User: Here is the starting design, a nanobody: QVQLVETGGGLVQAGGSLRLSCAASGRIIRVPNVAWFRQAPGTEREFVALIGYSGFTEYADSVKGRFVISRDNDKNMAYLQMNSLKSEDTAIYYCGARIITYDESTGRDVLDWYWGQGTQVTVSS
Its target is a MoaD/ThiS family protein from Planctomycetia: MINITVEFFGIPRQRTGEAEASVSLGNDQGTLAGLLHQLSRDFIDFGDTCVVDGQLDPLYIANRDGEEFLTDPASTLKDGDRILILSSDAGG

The predicted pose of the binder on its target:
Amino acid sequence: MINITVEFFGIPRQRTGEAEASVSLGNDQGTLAGLLHQLSRDFIDFGDTCVVDGQLDPLYIANRDGEEFLTDPASTLKDGDRILILSSDAGG
Amino acid sequence: QVQLVETGGGLVQAGGSLRLSCAASGRIIRVPNVAWFRQAPGTEREFVALIGYSGFTEYADSVKGRFVISRDNDKNMAYLQMNSLKSEDTAIYYCGARIITYDESTGRDVLDWYWGQGTQVTVSS
Repeated sequence: MINITVEFFGIPRQRTGEAEASVSLGNDQGTLAGLLHQLSRDFIDFGDTCVVDGQLDPLYIANRDGEEFLTDPASTLKDGDRILILSSDAGG
Repeated sequence: QVQLVETGGGLVQAGGSLRLSCAASGRIIRVPNVAWFRQAPGTEREFVALIGYSGFTEYADSVKGRFVISRDNDKNMAYLQMNSLKSEDTAIYYCGARIITYDESTGRDVLDWYWGQGTQVTVSS
């Protein structure tokens, strides 16, 4: 099991209703895609509006630990990672 | 070669203001996103603000209403206007930017993130 902290900003934050969530993933689910899958199960509105075909909609970005932006759904995650989900070029 | 350089840090009295600049240089096609993060001693780096190419902005709760991020796309510059500064704003401020460049070896556009080396902001009481 790996434990991931997710911070939500902008529209993702509105869709989850939370500033932050804790997510546990099995070691074989320890990827960005695995995280997004679990978040979609935990937060239906987020899954319906921010995730497309197992990936973040291009309007949003994932960042790890304030240091690395992640785009590849196969990006591996480690126990204790902090993932920020930010709006990118959403208008208005 | 792409470089990001932060300027404008320094010592300022509580309640004062500073304006940070982030300059991107090199053979740049476009800068879709610019973000500011900060890190105080003994803490993890935290998000401060982000601006998209269209001018869309995001702010951390701790700085909303006090900080304003802006950009000048023609100059590949971004700015962080920091008002009503508090001692807890003391940190190294890092500029990060998502930048599209042309890779001559592959003939393709490349999108990646770049980071500056940071600028110190110290707010005295």
How does the nanobody sit on it?

Advisor: The predictions give it no reliable position on the target. All structures and binding outcomes here are computed, not measured. Each trial makes a change to the template, meaning the best design so far. Residues are numbered sequentially along each chain, not by an antibody scheme.

User: Should the L50G variant be considered a downgrade from the starting design?

Advisor: Yes, a predicted downgrade. The change removes a hydrophobic side chain from the binder's CDR2 loop and allows the backbone more freedom. Neither version has a dependable placement, so no contact explains the loss.

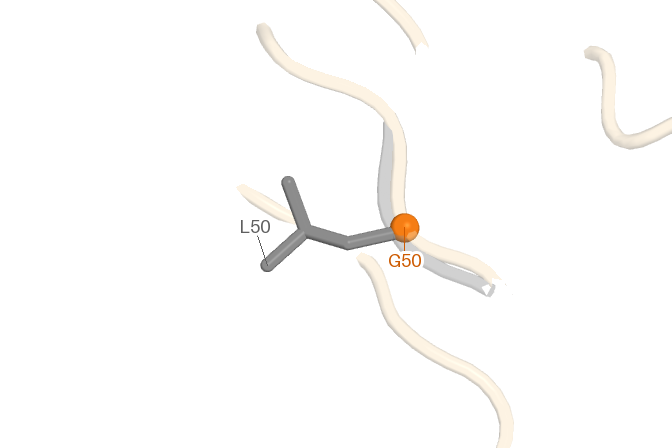
L50G, with the old binder laid onto the new pose, the old side chain gray and the new orange; target residues, blue in close-ups, are too distant to appear. In every panel, a dashed line is a polar contact in that particular model; the text follows the consensus of the predictions, so the two can differ.

User: I'm worried F56V might wreck binding. Should I be?

Advisor: Yes, binding is predicted to worsen. An aromatic ring in CDR2 gives way to a small, branched side chain. Losing that broad surface may matter, but where either design meets the target is uncertain.

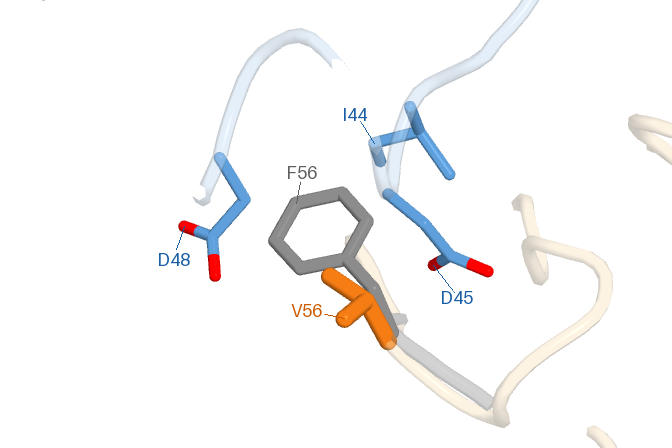
F56V with target I44, D45 and D48, the old binder laid onto the new pose.

User: With N33R, does the binder become less sticky toward the target?

Advisor: Yes, it is expected to be less sticky. A compact, neutral amide in CDR1 becomes a long, positively charged side chain. The binder has no settled position before or after, so the cause is unclear.

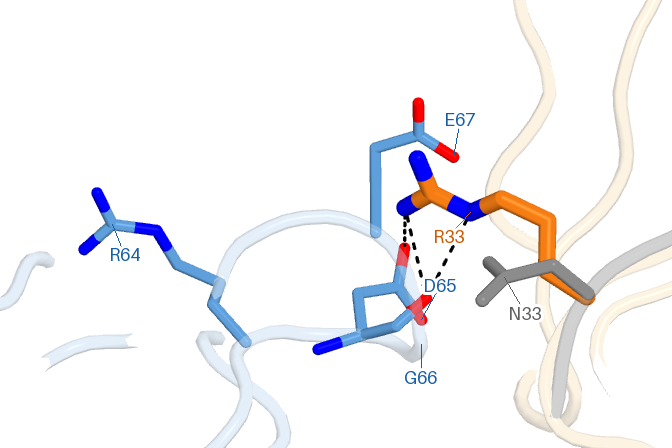
N33R with target R64, D65, G66 and E67, the old binder laid onto the new pose.

User: Does E58G retain, exceed or fall short of the template's binding?

Advisor: It falls short in the predictions. Glycine removes a negative charge from CDR2 and may loosen the backbone. Without a trustworthy pose for either version, those effects cannot be told apart.

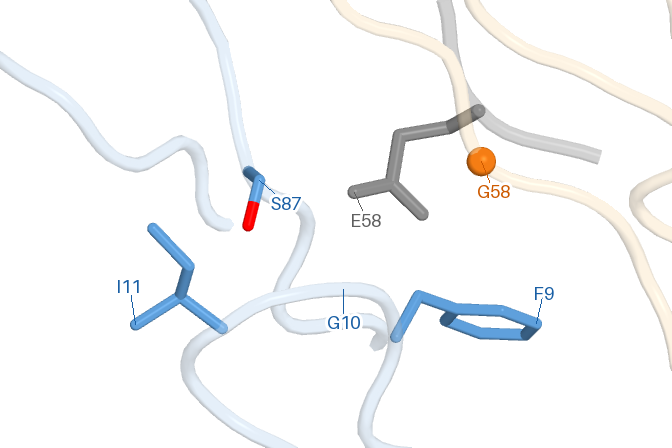
E58G with target F9, G10, I11 and S87.

User: Would Y53R count as a downgrade from the template?

Advisor: Yes, it is modelled as a downgrade. CDR2 trades an aromatic side chain for a flexible, positive one. The complex remains poorly defined, leaving no particular interaction to blame.

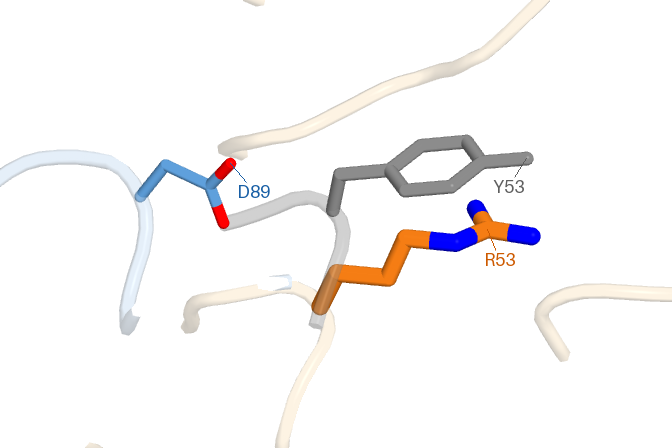
Y53R with target D89.

User: Should I worry that N33E might ruin binding?

Advisor: Yes, weaker binding is predicted, again with no clear pose on either side of the change. Both charges fare worse at this CDR1 position, which may reflect a preference for a shorter or neutral side chain. The starting design is still the template.

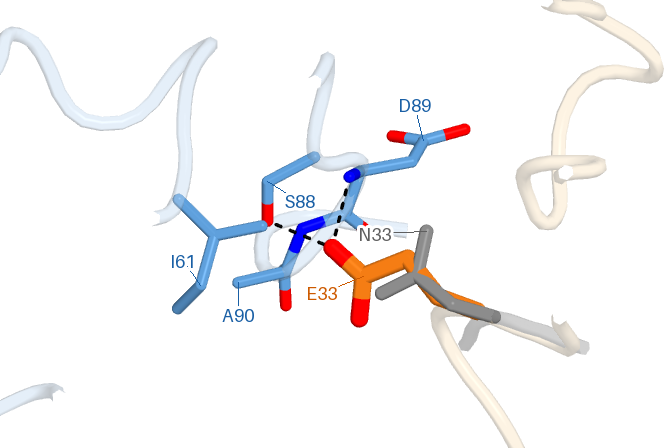
N33E with target I61, S88, D89 and A90.

User: Does F56Y make the binder less sticky?

Advisor: No, it is predicted to become far stickier, and this variant becomes the template. The previously unplaced binder now adopts a well-defined pose, with Y56 in CDR2 resting against target S87, S88 and D89, where a strand runs into a loop.

Tyrosine keeps phenylalanine's ring and adds only a hydroxyl. A ring with a polar tip plausibly suits this patch of serines and aspartate. No hydrogen bond from that hydroxyl is identified, however, so the contacts do not fully explain the size of the gain.

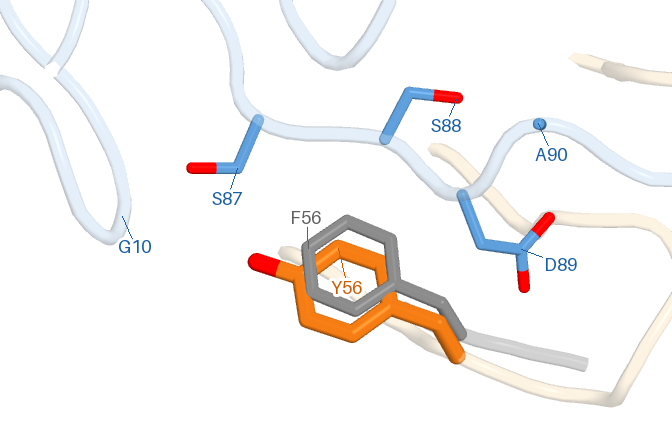
F56Y with target G10, S87, S88, D89 and A90.

User: Determine whether W113I retains, exceeds or falls short of the template's binding.

Advisor: It is predicted to fall far short. Binder W113, in CDR3, lies against target I61 and F69, a hydrophobic patch on the strands. With isoleucine, the binder loses its defined pose. Isoleucine is hydrophobic too, so the patch probably needs the reach and broad face of tryptophan. W113 stays.

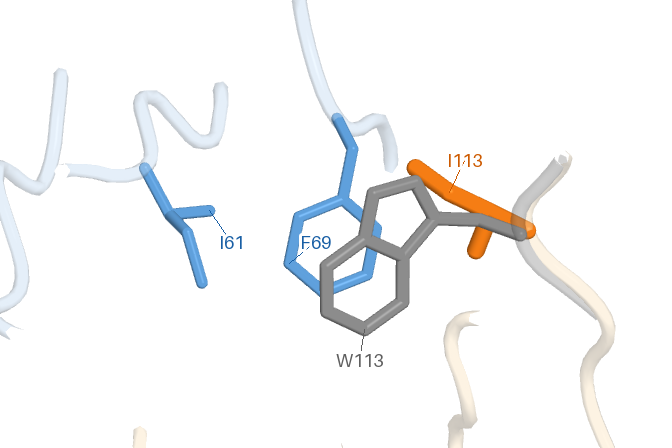
W113I with target I61 and F69, the variant laid onto the earlier design's pose.

User: Is the S105D variant a downgrade?

Advisor: No, a predicted upgrade, and D105 joins Y56 in the template. Neither serine nor aspartate at this CDR3 position makes lasting contact with the target, and elsewhere binder S54 loses its hydrogen bond to target D89. The contacts therefore don't explain the gain. The new negative charge might influence the loop's shape, but that is conjecture.

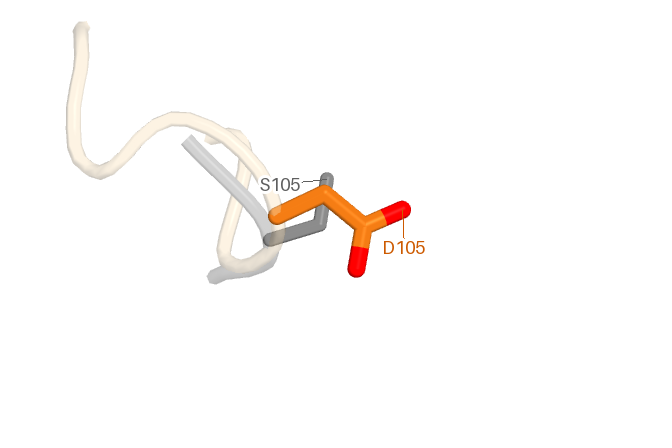
S105D, with no target residue near enough to be drawn.

User: I'm concerned Y53W could wreck binding. Is that justified?

Advisor: Yes, binding is predicted to worsen sharply, so Y53 stays. This CDR2 residue hydrogen-bonds to target D89 through its backbone, and tryptophan keeps that bond. The differences lie elsewhere: binder F47 gains contact with target L84, binder S54 regains its bond to target D89, and binder L50 loses contact with target S88. The larger ring may shift how the binder sits, though these exchanges don't clearly account for so large a loss.

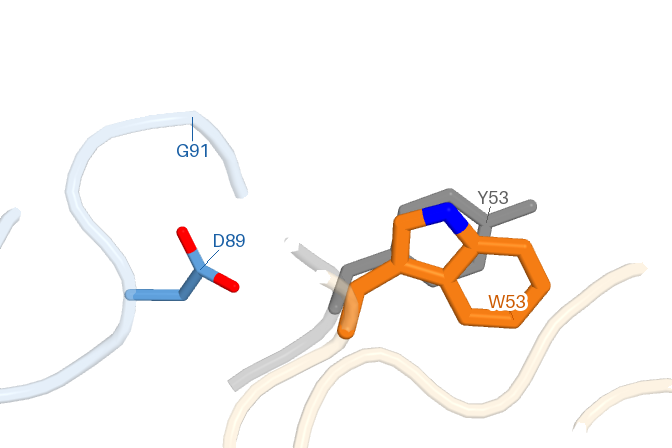
Y53W with target D89 and G91.

User: With G52S, is the binder less sticky toward the target?

Advisor: No, it is modelled as stickier, and S52 is carried forward in the template. The CDR2 glycine only grazes target S88 and D89, whereas serine sits against D89 and hydrogen-bonds to it. A small hydroxyl side chain is a natural partner for aspartate, which probably contributes.

Other contacts rearrange too. Binder S54 gains a hydrogen bond to target D89, while the backbones of binder Y53 and S54 lose theirs. Binder N33 switches its hydrogen bond with target S88 to that residue's backbone, and binder E44 comes up against target R82.

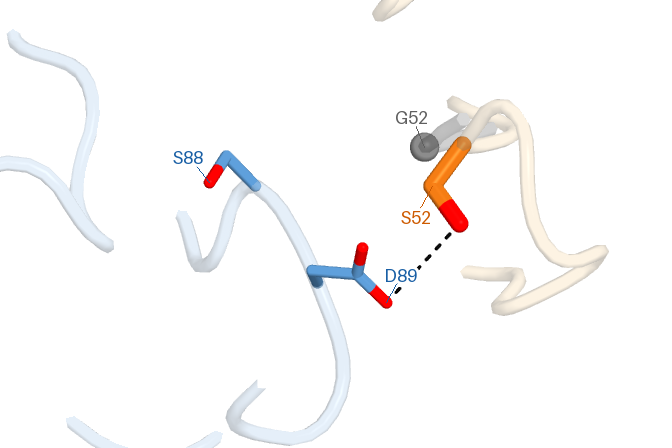
G52S with target S88 and D89.

User: Does Y56R match, beat or fall short of the template's binding?

Advisor: Its computed binding falls far short. In the template, binder Y56 lies along target S87, D89 and A90, and with arginine the binder can no longer be placed reliably. A positive charge near that aspartate might look attractive, but a flexible chain apparently cannot replace the tyrosine ring.

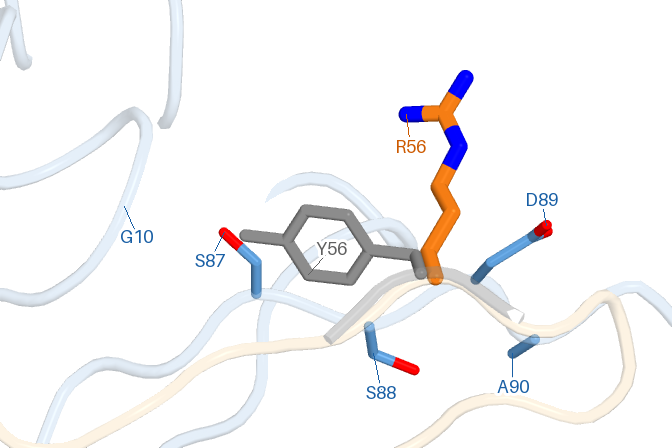
Y56R with target G10, S87, S88, D89 and A90.

User: Should we regard W113F as a downgrade from the template?

Advisor: Yes, a large predicted downgrade. Binder W113 covers target I61 and F69, while the phenylalanine variant has no dependable pose. Being aromatic seems insufficient here, perhaps because a single ring spans less of the patch than tryptophan's fused rings.

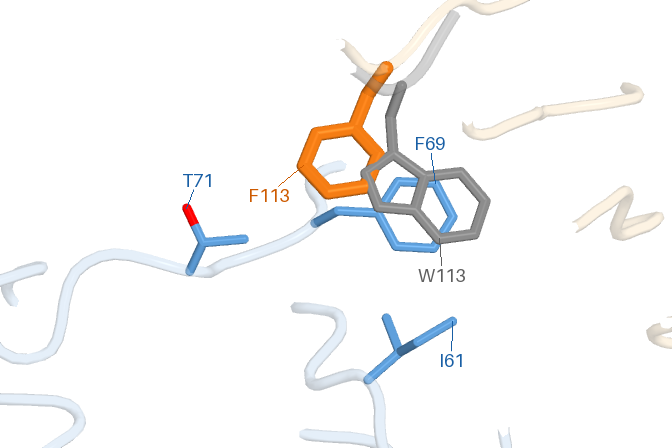
W113F with target I61, F69 and T71.

User: Is there reason to fear that Y56H spoils binding?

Advisor: Yes, much weaker binding is expected. Where tyrosine rests against target S87, D89 and A90, histidine only brushes S87. Binder N33 also loses its hydrogen bond to the backbone of target S88, and the backbone of binder R45 loses its bond to target R82. Histidine is both aromatic and polar, but its smaller ring may lack the reach to keep the binder seated.

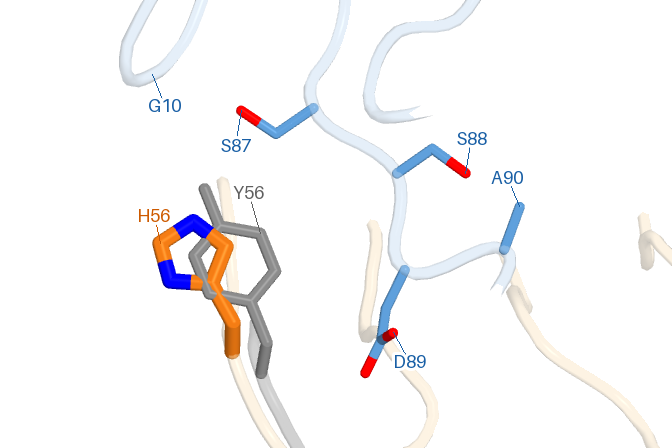
Y56H with target G10, S87, S88, D89 and A90.

User: Does the binder lose stickiness with W113K?

Advisor: Yes, it is predicted to be far less sticky. Tryptophan's contact with target I61 and F69 gives way to an uncertain placement. Lysine is narrow and charged, so it would probably cover this hydrophobic patch poorly and be costly to bury there.

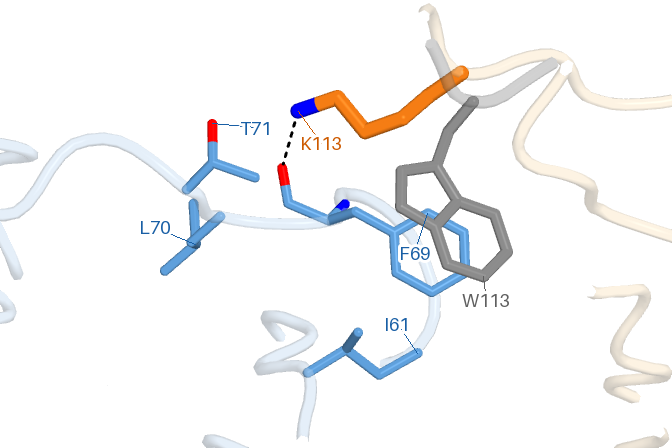
W113K with target I61, F69, L70 and T71.

User: Determine whether S52R keeps, exceeds or falls short of the template's binding.

Advisor: It falls far short, by prediction. Binder S52 nestles against target D89 and hydrogen-bonds to it, but the arginine variant finds no clear pose. Although arginine can form a salt bridge with aspartate, a site that accommodates glycine and serine may have no room for it.

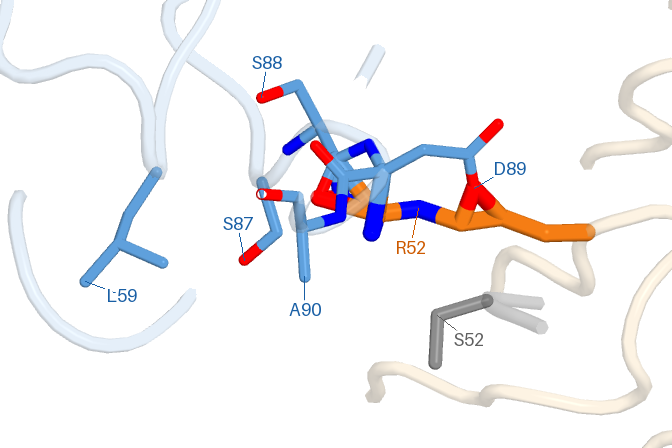
S52R with target L59, S87, S88, D89 and A90.

User: Would Y56Q be a step down from the template?

Advisor: Yes, a long step down in predicted binding. Tyrosine's close fit along target S87, D89 and A90 shrinks to glancing contact with D89 and A90. Binder S52 loses its hydrogen bond to target D89, and target R82 loses both its contact with binder E44 and its bond to the backbone of binder R45. Polarity without the ring appears inadequate.

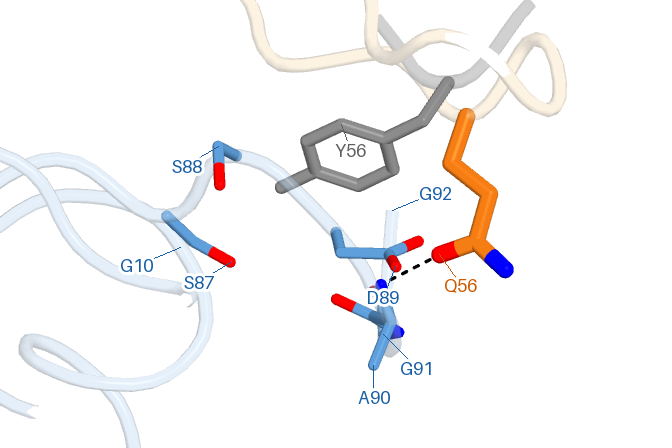
Y56Q with target G10 and the stretch from S87 to G92.

User: I'm worried about what S52Y might do to binding. Should I be?

Advisor: Yes, binding is predicted to worsen greatly, so the template keeps S52. Serine hydrogen-bonds to target D89, whereas tyrosine leaves the binder's position unresolved. Tyrosine also offers a hydroxyl, but at the end of a bulky ring, which again suggests that space is tight.

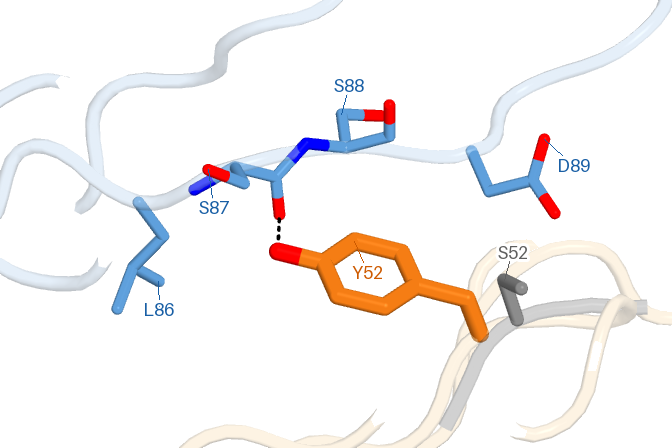
S52Y with target L86, S87, S88 and D89.

User: Which design comes out best overall?

Advisor: The one carrying F56Y, S105D and G52S: QVQLVETGGGLVQAGGSLRLSCAASGRIIRVPNVAWFRQAPGTEREFVALISYSGYTEYADSVKGRFVISRDNDKNMAYLQMNSLKSEDTAIYYCGARIITYDEDTGRDVLDWYWGQGTQVTVSS
It is predicted to bind far better than the starting design, and its interface is modelled with confidence.

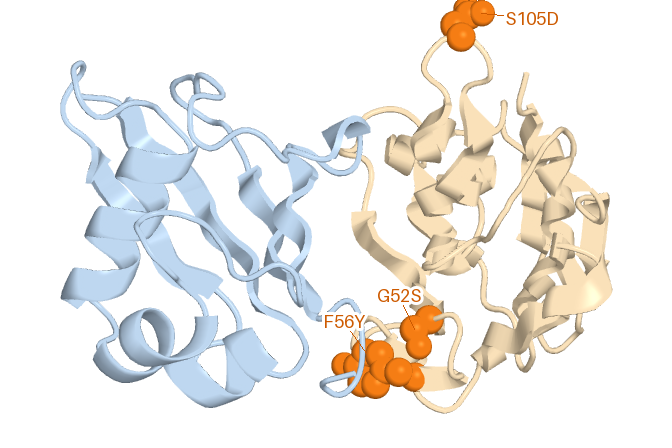
The whole final complex, with the target pale blue, the binder pale orange and the side chains from G52S, F56Y and S105D as orange spheres.

User: What does this target want from a binder?

Advisor: The predictions favor a close, polar fit along target S87 to A90. That means tyrosine at binder position 56, where it does better than phenylalanine, arginine, histidine and glutamine, and a small hydrogen-bonding serine at 52. Binder S54 also bonds to target D89, and binder N33 to the backbone of target S88. On the hydrophobic patch of target I61 and F69, they favor tryptophan at binder position 113. Aspartate is preferred to serine at 105, for no reason evident in the contacts.

The framework carries much of the remaining modelled interface, although no trial tests it. Its aromatic side chains provide broad contact: binder F37 meets target N63, G66 and F69, binder F47 meets target F9 and L86, and binder W115 lies against target E67 and F69 while bonding to the E67 backbone. Binder E44 and D61 form salt bridges with target R82 and R13, respectively. Binder R45 rests on target G66 and E67 and bonds through its backbone to target R82. In CDR2, binder E58 touches target F9 and hydrogen-bonds to the backbone of target G10.

The predictions argue against bulk at binder position 52, tryptophan at 53, and smaller or charged substitutes for Y56 and W113. They also disfavor glycine at 50 or 58 and arginine or glutamate at 33, though that evidence comes only from designs without a settled pose.